# Stepwise edits to a nanobody against a pyridoxamine 5'-phosphate oxidase domain protein

The target was the pyridoxamine 5'-phosphate oxidase N-terminal domain-containing protein from Candidatus Wolfebacteria.

Target sequence (possibly a single domain): MNLTEKQKELLNRRKVVALATASKDADPQVTFVEINLVEDDDLVFTDNQMTTARNNILENGKVVLMAFEQDYGYCLKLFGTAQYHTGGERFEYVKHLADNEGFSPRAAVVITIEHVIEFS

Starting nanobody (numbered sequentially, not by an antibody scheme): QVQLVESGGGLVQAGGSLRLSCAASGSTFSSLDFGWYRQAPGKERELVAAIKRVQGITYYADSVKGRFTISRDNAKNTVYLQMNSLKPEDTAVYYCAAQESNKRYSYWGQGTQVTVSS

Predicted structure:
Amino acid sequence: MNLTEKQKELLNRRKVVALATASKDADPQVTFVEINLVEDDDLVFTDNQMTTARNNILENGKVVLMAFEQDYGYCLKLFGTAQYHTGGERFEYVKHLADNEGFSPRAAVVITIEHVIEFS
Amino acid sequence: QVQLVESGGGLVQAGGSLRLSCAASGSTFSSLDFGWYRQAPGKERELVAAIKRVQGITYYADSVKGRFTISRDNAKNTVYLQMNSLKPEDTAVYYCAAQESNKRYSYWGQGTQVTVSS
Repeated sequence: MNLTEKQKELLNRRKVVALATASKDADPQVTFVEINLVEDDDLVFTDNQMTTARNNILENGKVVLMAFEQDYGYCLKLFGTAQYHTGGERFEYVKHLADNEGFSPRAAVVITIEHVIEFS
Repeated sequence: QVQLVESGGGLVQAGGSLRLSCAASGSTFSSLDFGWYRQAPGKERELVAAIKRVQGITYYADSVKGRFTISRDNAKNTVYLQMNSLKPEDTAVYYCAAQESNKRYSYWGQGTQVTVSS
């Protein structure tokens, strides 16, 4: 599913978003992540030190992201499937980001966007 | 512009502890990632510890893991380096550094001397 230009603009500006995951037993987890790349139909962020969210993603990959305007007048919920990349082009991309200098990225997390709910 | 001022350095005996502080001003503290670097005489500057603004994700050089702890206090606009079990090899000038998102470390303090005697 392709993001609109308005949606991509929000995500590129509001880089820190809430990431929701769940275990197979529906035990929920929410954390903050910083989006490193916004493309037409996917998003990329770095796993440096995730714990429960990493385990949930490896187990089932179902995720929701939430981003919003500073005044909350425009919000996005992004539903998708996460893939955990420990090698390849996406992993090489996050390894060489300036934001990751000094850190030891474990993976690139790639979210394929399947459904978007907008509020305005 | 961001200004960084380090404090808390000094002379300490081996096995002792020091807490370094880095006070930041001039920009929104919560939008910055921070690092502590050190430079001993005749050596290149090295990253000792770093802390991201998101989730408090931290990094430590192997030489200080388990002994040093970086932390940040957004209410006080201050970054700390707690240094325990100090060794003579930890003797150096310690620098606080900060970066904005998607940029390399662009802001530096003037440094604070740490001297560990045996």

All structures and outcomes here were predicted rather than measured, and real binding may differ.

Step 1. With N102K, in CDR3, predicted binding was weaker than for the starting design. Binder Asn102 had formed a hydrogen bond through its backbone to target Asp99, and the edited nanobody could not be placed reliably. One possible cause was repulsion between the new lysine and nearby target Lys15.

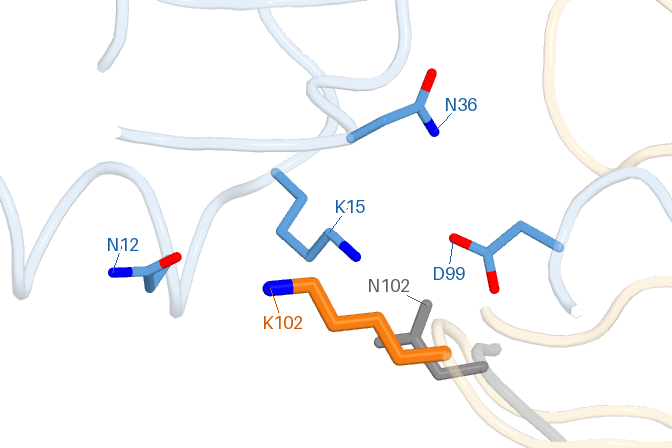
The N102K edit, with the old side chain in gray, the new one in orange, and target Asn12, Lys15, Asn36 and Asp99 in blue. Here and below, any dashes link polar atoms that lie close in one sampled model; the text follows the consensus of the predictions, so the two can differ.

Step 2. I57V, in CDR2, left predicted binding about the same and was not kept. Binder Ile57 had rested against target Asn48, Gln49 and Phe103. Valine is similarly branched and one carbon smaller, but the modelled complex was too uncertain to show whether it preserved those contacts.

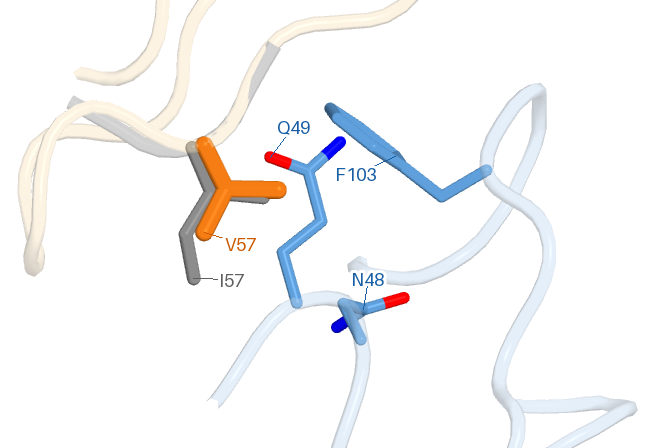
I57V beside target Asn48, Gln49 and Phe103.

Step 3. The CDR3 edit R104M was computed to be unfavorable. Binder Arg104 had formed a salt bridge with target Glu101, which uncharged methionine cannot make. That pairing may have mattered in the starting design, although no dependable structure of the variant was available to support this.

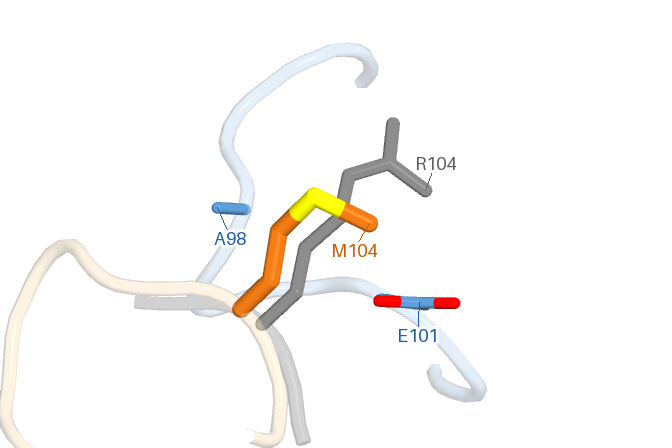
R104M with target Ala98 and Glu101.

Step 4. R53Q+K103G was disfavored by the calculation. In the binder, Arg53 of CDR2 had made a salt bridge to target Glu34, while Lys103 of CDR3 only grazed target Ala98 and Asp99. The variant's placement was uncertain. Loss of the charge pair and added flexibility from glycine were both plausible costs, and they could not be separated.

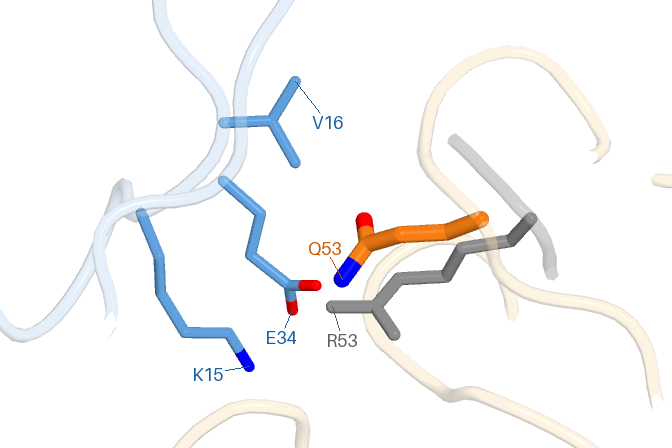
R53Q near target Lys15, Val16 and Glu34.

Step 5. K52R, in CDR2, was predicted to destabilize the complex. Binder Lys52 had hydrogen-bonded to the backbone of target Asp99 and lain against target Phe103. Arginine kept the positive charge but gave no well-defined binding mode, so its broader tip may have fitted this site less well.

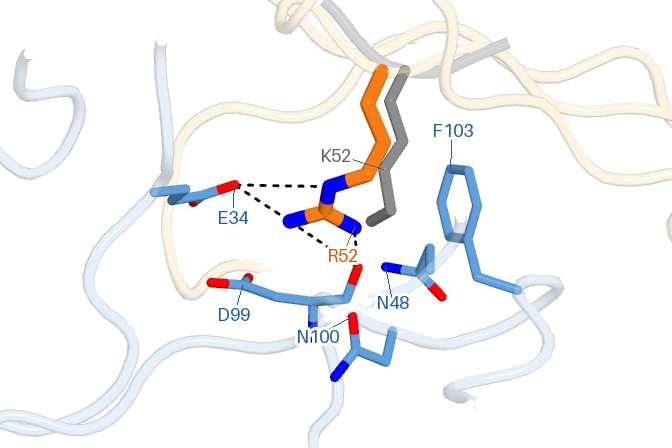
K52R among target Glu34, Asn48, Asp99, Asn100 and Phe103.

Step 6. S101R, in CDR3, was expected to reduce affinity, and the starting sequence remained the best design so far. Binder Ser101 had made a hydrogen bond to target Glu34. Although arginine could in principle pair with that glutamate, no reliable arrangement emerged, perhaps because the site suited a small side chain.

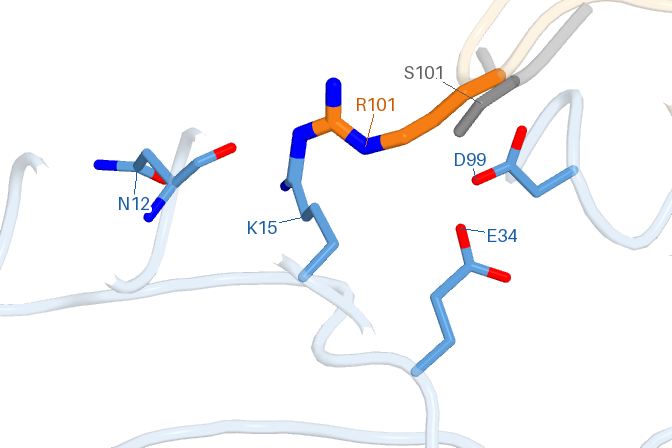
S101R with target Asn12, Lys15, Glu34 and Asp99.

Step 7. Y59G, in CDR2, made predicted binding far stronger and was carried forward. The ring of binder Tyr59 had leaned on target Gly102 and Phe103, which glycine hardly reached. Elsewhere, binder Leu47 gained contact with target Glu101 and binder Asn102 with target Lys15, while binder Asp33 came near the like-charged target Glu34. Removing the ring, or freeing the backbone, may have let the nanobody settle more closely against the target.

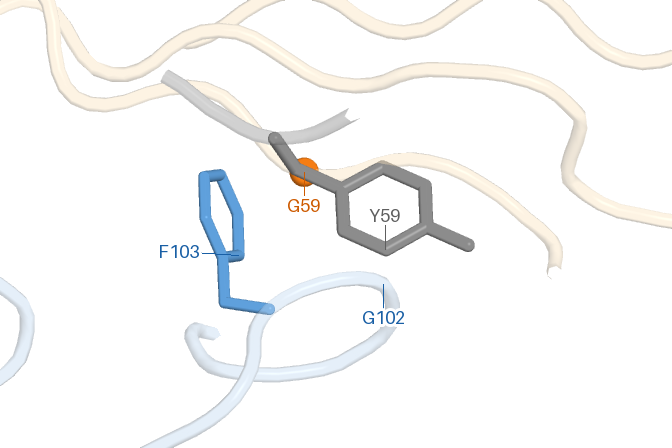
Y59G next to target Gly102 and Phe103.

Step 8. R104T, made on the Y59G design, was computed to be roughly neutral and was not retained. The salt bridge from binder Arg104 to target Glu101 gave way to a faint threonine contact with target Ala98, and binder Asn102 lost its contact with target Lys15. Despite the result of step 3, the bridge appeared dispensable, at least once Gly59 was present.

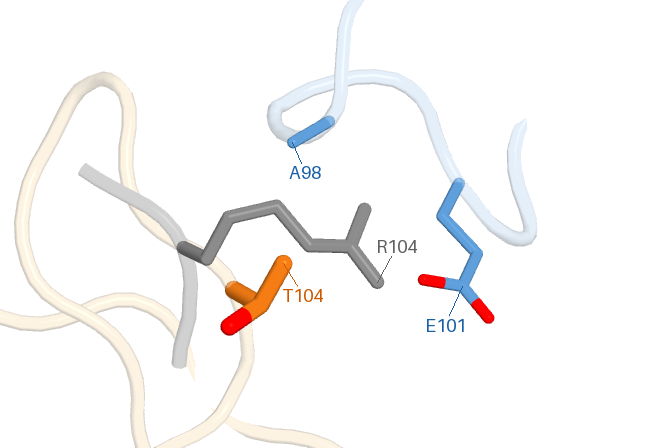
R104T alongside target Ala98 and Glu101.

Step 9. The CDR2 edit T58D weakened predicted binding. In the best design so far, binder Thr58 only brushed target Gln49 and Phe103, whereas aspartate hydrogen-bonded to Gln49 through both backbone and side chain. These added bonds did not explain the outcome.

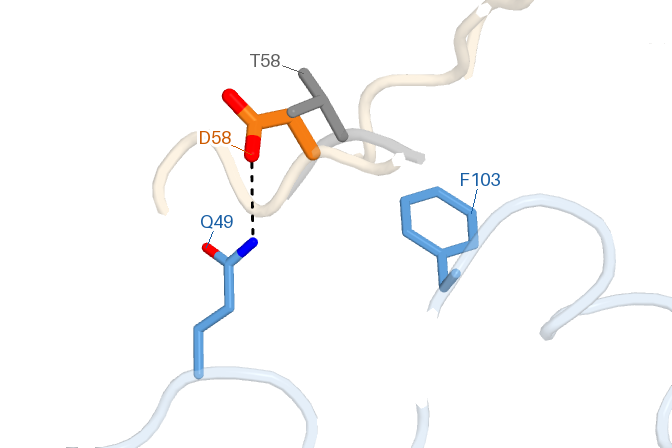
T58D with target Gln49 and Phe103.

Step 10. A50L+V54N, both in CDR2, was predicted to destabilize the complex greatly. Binder Ala50 had sat against target Phe103, and binder Val54 against target Val16 and Phe32, hydrophobic residues on strands. The variant had no trustworthy orientation. Leucine may have crowded the first site, and polar asparagine may have suited the second poorly, but this step isolated neither edit.

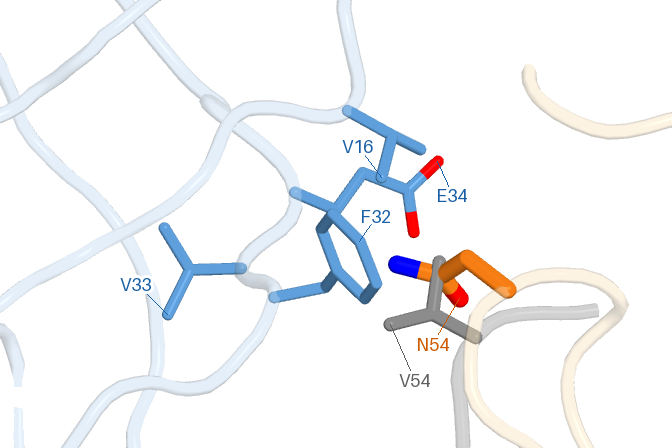
V54N facing target Val16, Phe32, Val33 and Glu34.

Step 11. I51K, in CDR2, was disfavored by the calculation. Both isoleucine and lysine had only marginal contact with target Phe103, so the interface offered no explanation. This position usually points into the nanobody's own core, where a charge could have disturbed the support for CDR2.

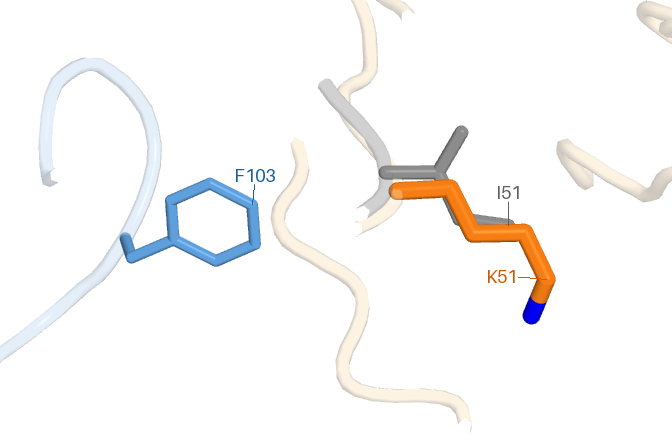
I51K and target Phe103.

Step 12. V54K was expected to reduce affinity sharply. It removed the binder valine that had nestled against target Val16 and Phe32, and the resulting complex could not be modelled with confidence. Together with step 10, this suggested that the hydrophobic patch needed a compact, nonpolar partner.

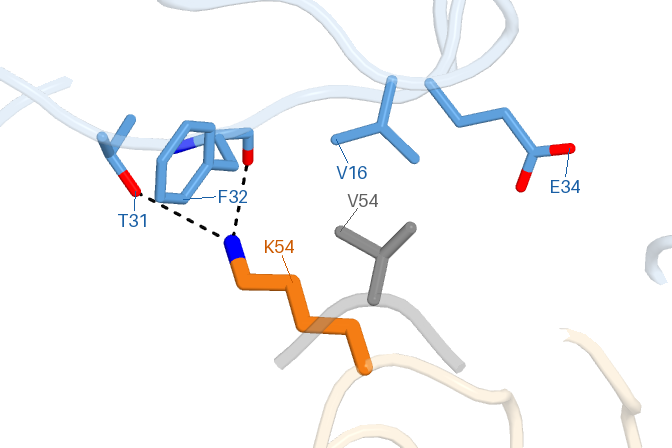
V54K near target Val16, Thr31, Phe32 and Glu34.

Step 13. S101W was computed to be unfavorable. Like binder Ser101, tryptophan lay against target Lys15, but it lacked the hydrogen bond to target Glu34. Binder Lys52 also lost a hydrogen bond to target Asn100, while binder Arg104 gained one to the backbone of target Ala98. As in step 6, a bulky residue seemed a poor substitute for the small hydroxyl side chain.

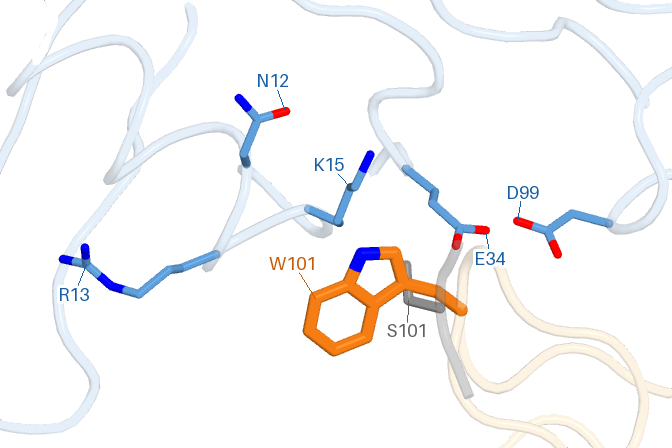
S101W among target Asn12, Arg13, Lys15, Glu34 and Asp99.

Step 14. With K103R, predicted binding was essentially unchanged, and the edit was not kept. Either side chain at this CDR3 position scarcely reached target Asp99, consistent with an exchange of similar residues at the edge of the interface.

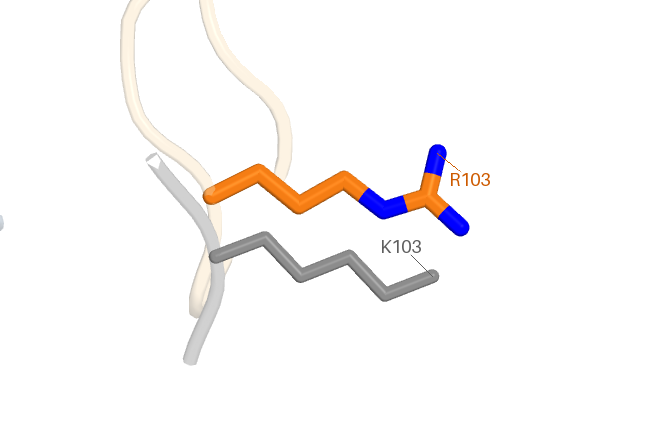
K103R, with no target residue close enough to be drawn.

Step 15. T58Y was predicted to destabilize the complex. Binder residue 58, previously in light contact with target Gln49 and Phe103, gained a hydrogen bond from its backbone to Gln49. However, binder Ile57 lost its contact with that glutamine, and binder Lys52 lost its bond to target Asn100. Since aspartate had also been disfavored, the branched threonine may have helped to hold the shape of CDR2.

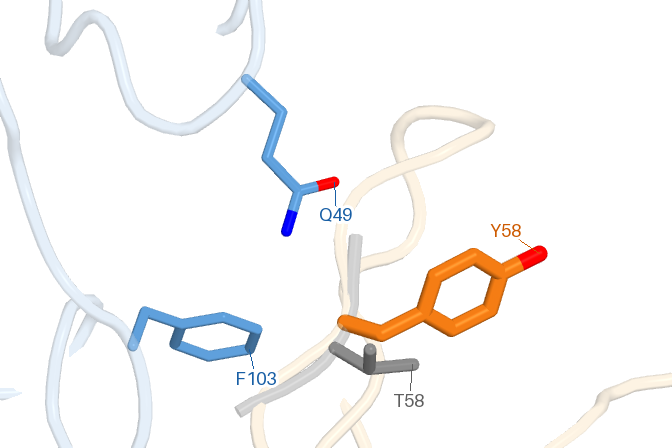
T58Y beside target Gln49 and Phe103.

Step 16. Q99R, in CDR3, was expected to enhance affinity and joined Y59G in the best design so far. Binder Gln99 had only skimmed target Ala98 and Asp99. Arginine lay against target Asp99, formed a salt bridge with its side chain and hydrogen-bonded to its backbone. Greater reach and a positive charge probably suited this acidic helical site.

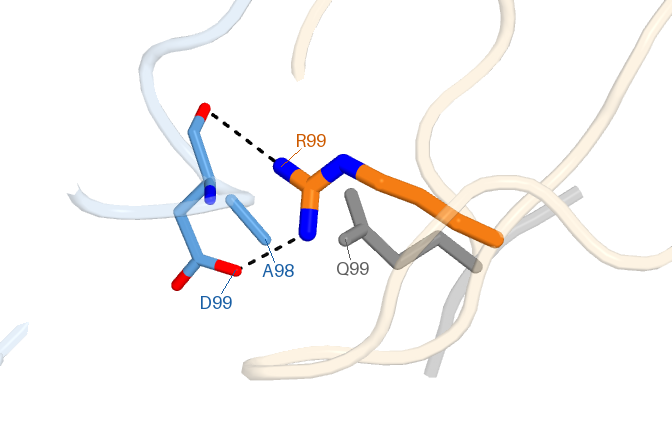
Q99R with target Ala98 and Asp99.

Step 17. Q55N+N102S was favored by the calculation, and both edits were carried forward. In CDR2, binder Gln55 had hydrogen-bonded to target Thr31 and touched target Phe32, whereas the shorter asparagine bonded to the Phe32 backbone. In CDR3, binder Ser102 kept the bond from its own backbone to target Asp99 and replaced a packing contact with target Lys15 by a hydrogen bond. Either or both of these short polar residues could have supplied the gain.

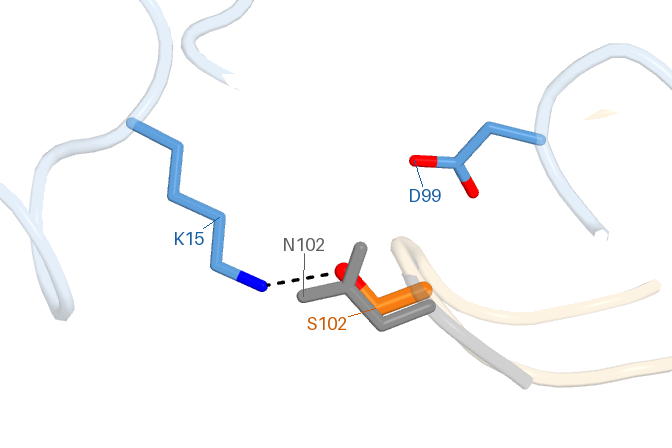
N102S near target Lys15 and Asp99.

Step 18. R99N+S102R gave weaker predicted binding and was not kept. Binder Asn99 had no persistent target contact, giving up the interactions of arginine with target Asp99. Binder Arg102 retained the backbone bond to that aspartate and gained a hydrogen bond to target Asn12, but set its positive charge against target Lys15, to which serine had bonded. Target Glu101 gained a salt bridge to binder Arg104 and lost a hydrogen bond to binder Tyr37. The lost pairing with the aspartate and the new repulsion were both plausible causes.

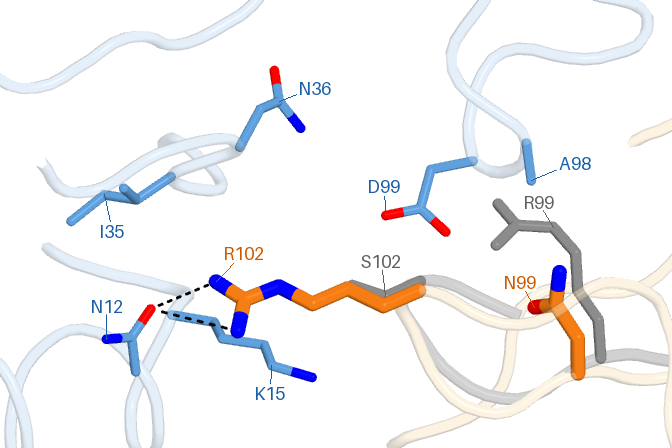
R99N+S102R with target Asn12, Lys15, Ile35, Asn36, Ala98 and Asp99.

The best design overall came from step 17 and carried Q55N+Y59G+Q99R+N102S. Its predicted binding was far stronger than that of the starting nanobody, and its interface was modelled with confidence.

Final sequence: QVQLVESGGGLVQAGGSLRLSCAASGSTFSSLDFGWYRQAPGKERELVAAIKRVNGITGYADSVKGRFTISRDNAKNTVYLQMNSLKPEDTAVYYCAARESSKRYSYWGQGTQVTVSS

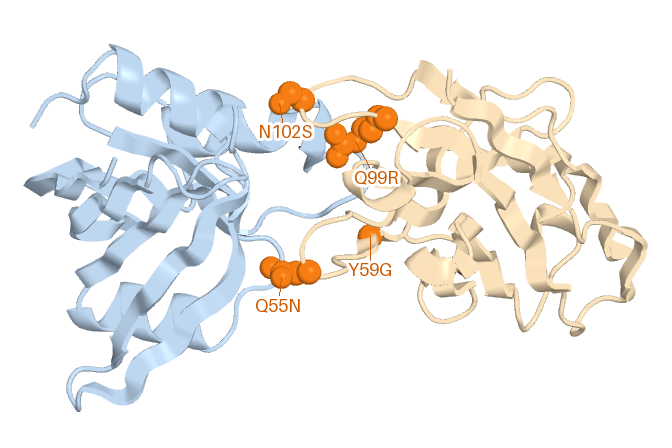
The whole final complex, with the target in pale blue, the binder in pale orange, and side chains that differ from the start as orange spheres.

Against this target, the predictions favored a CDR2 that covered the hydrophobic sites with modest nonpolar side chains: Val54 on target Val16 and Phe32, and Ala50 and Ile57 around target Phe103. Binder Lys52 also met Phe103 while bonding to target Asp99 and Asn100. Glycine in place of tyrosine at binder position 59 gave the largest predicted gain despite making little contact itself.

Positive charge was favored where it had an acidic partner, with binder Arg53 at target Glu34 and binder Arg99 at target Asp99. Small polar binder residues supplied further hydrogen bonds: Ser101 to target Glu34, Ser102 to target Lys15, Asn55 to the backbone of target Phe32, and the Thr58 backbone to target Gln49. In the nanobody framework, Tyr37 and Leu47 engaged the target loop at Glu101.

The predictions disfavored lysine at binder positions 51 and 54, arginine at 52, aspartate or tyrosine at 58, bulky residues at 101, and probably any positive residue at 102 beside target Lys15. An added hydrogen bond or charge was not enough on its own to strengthen predicted binding.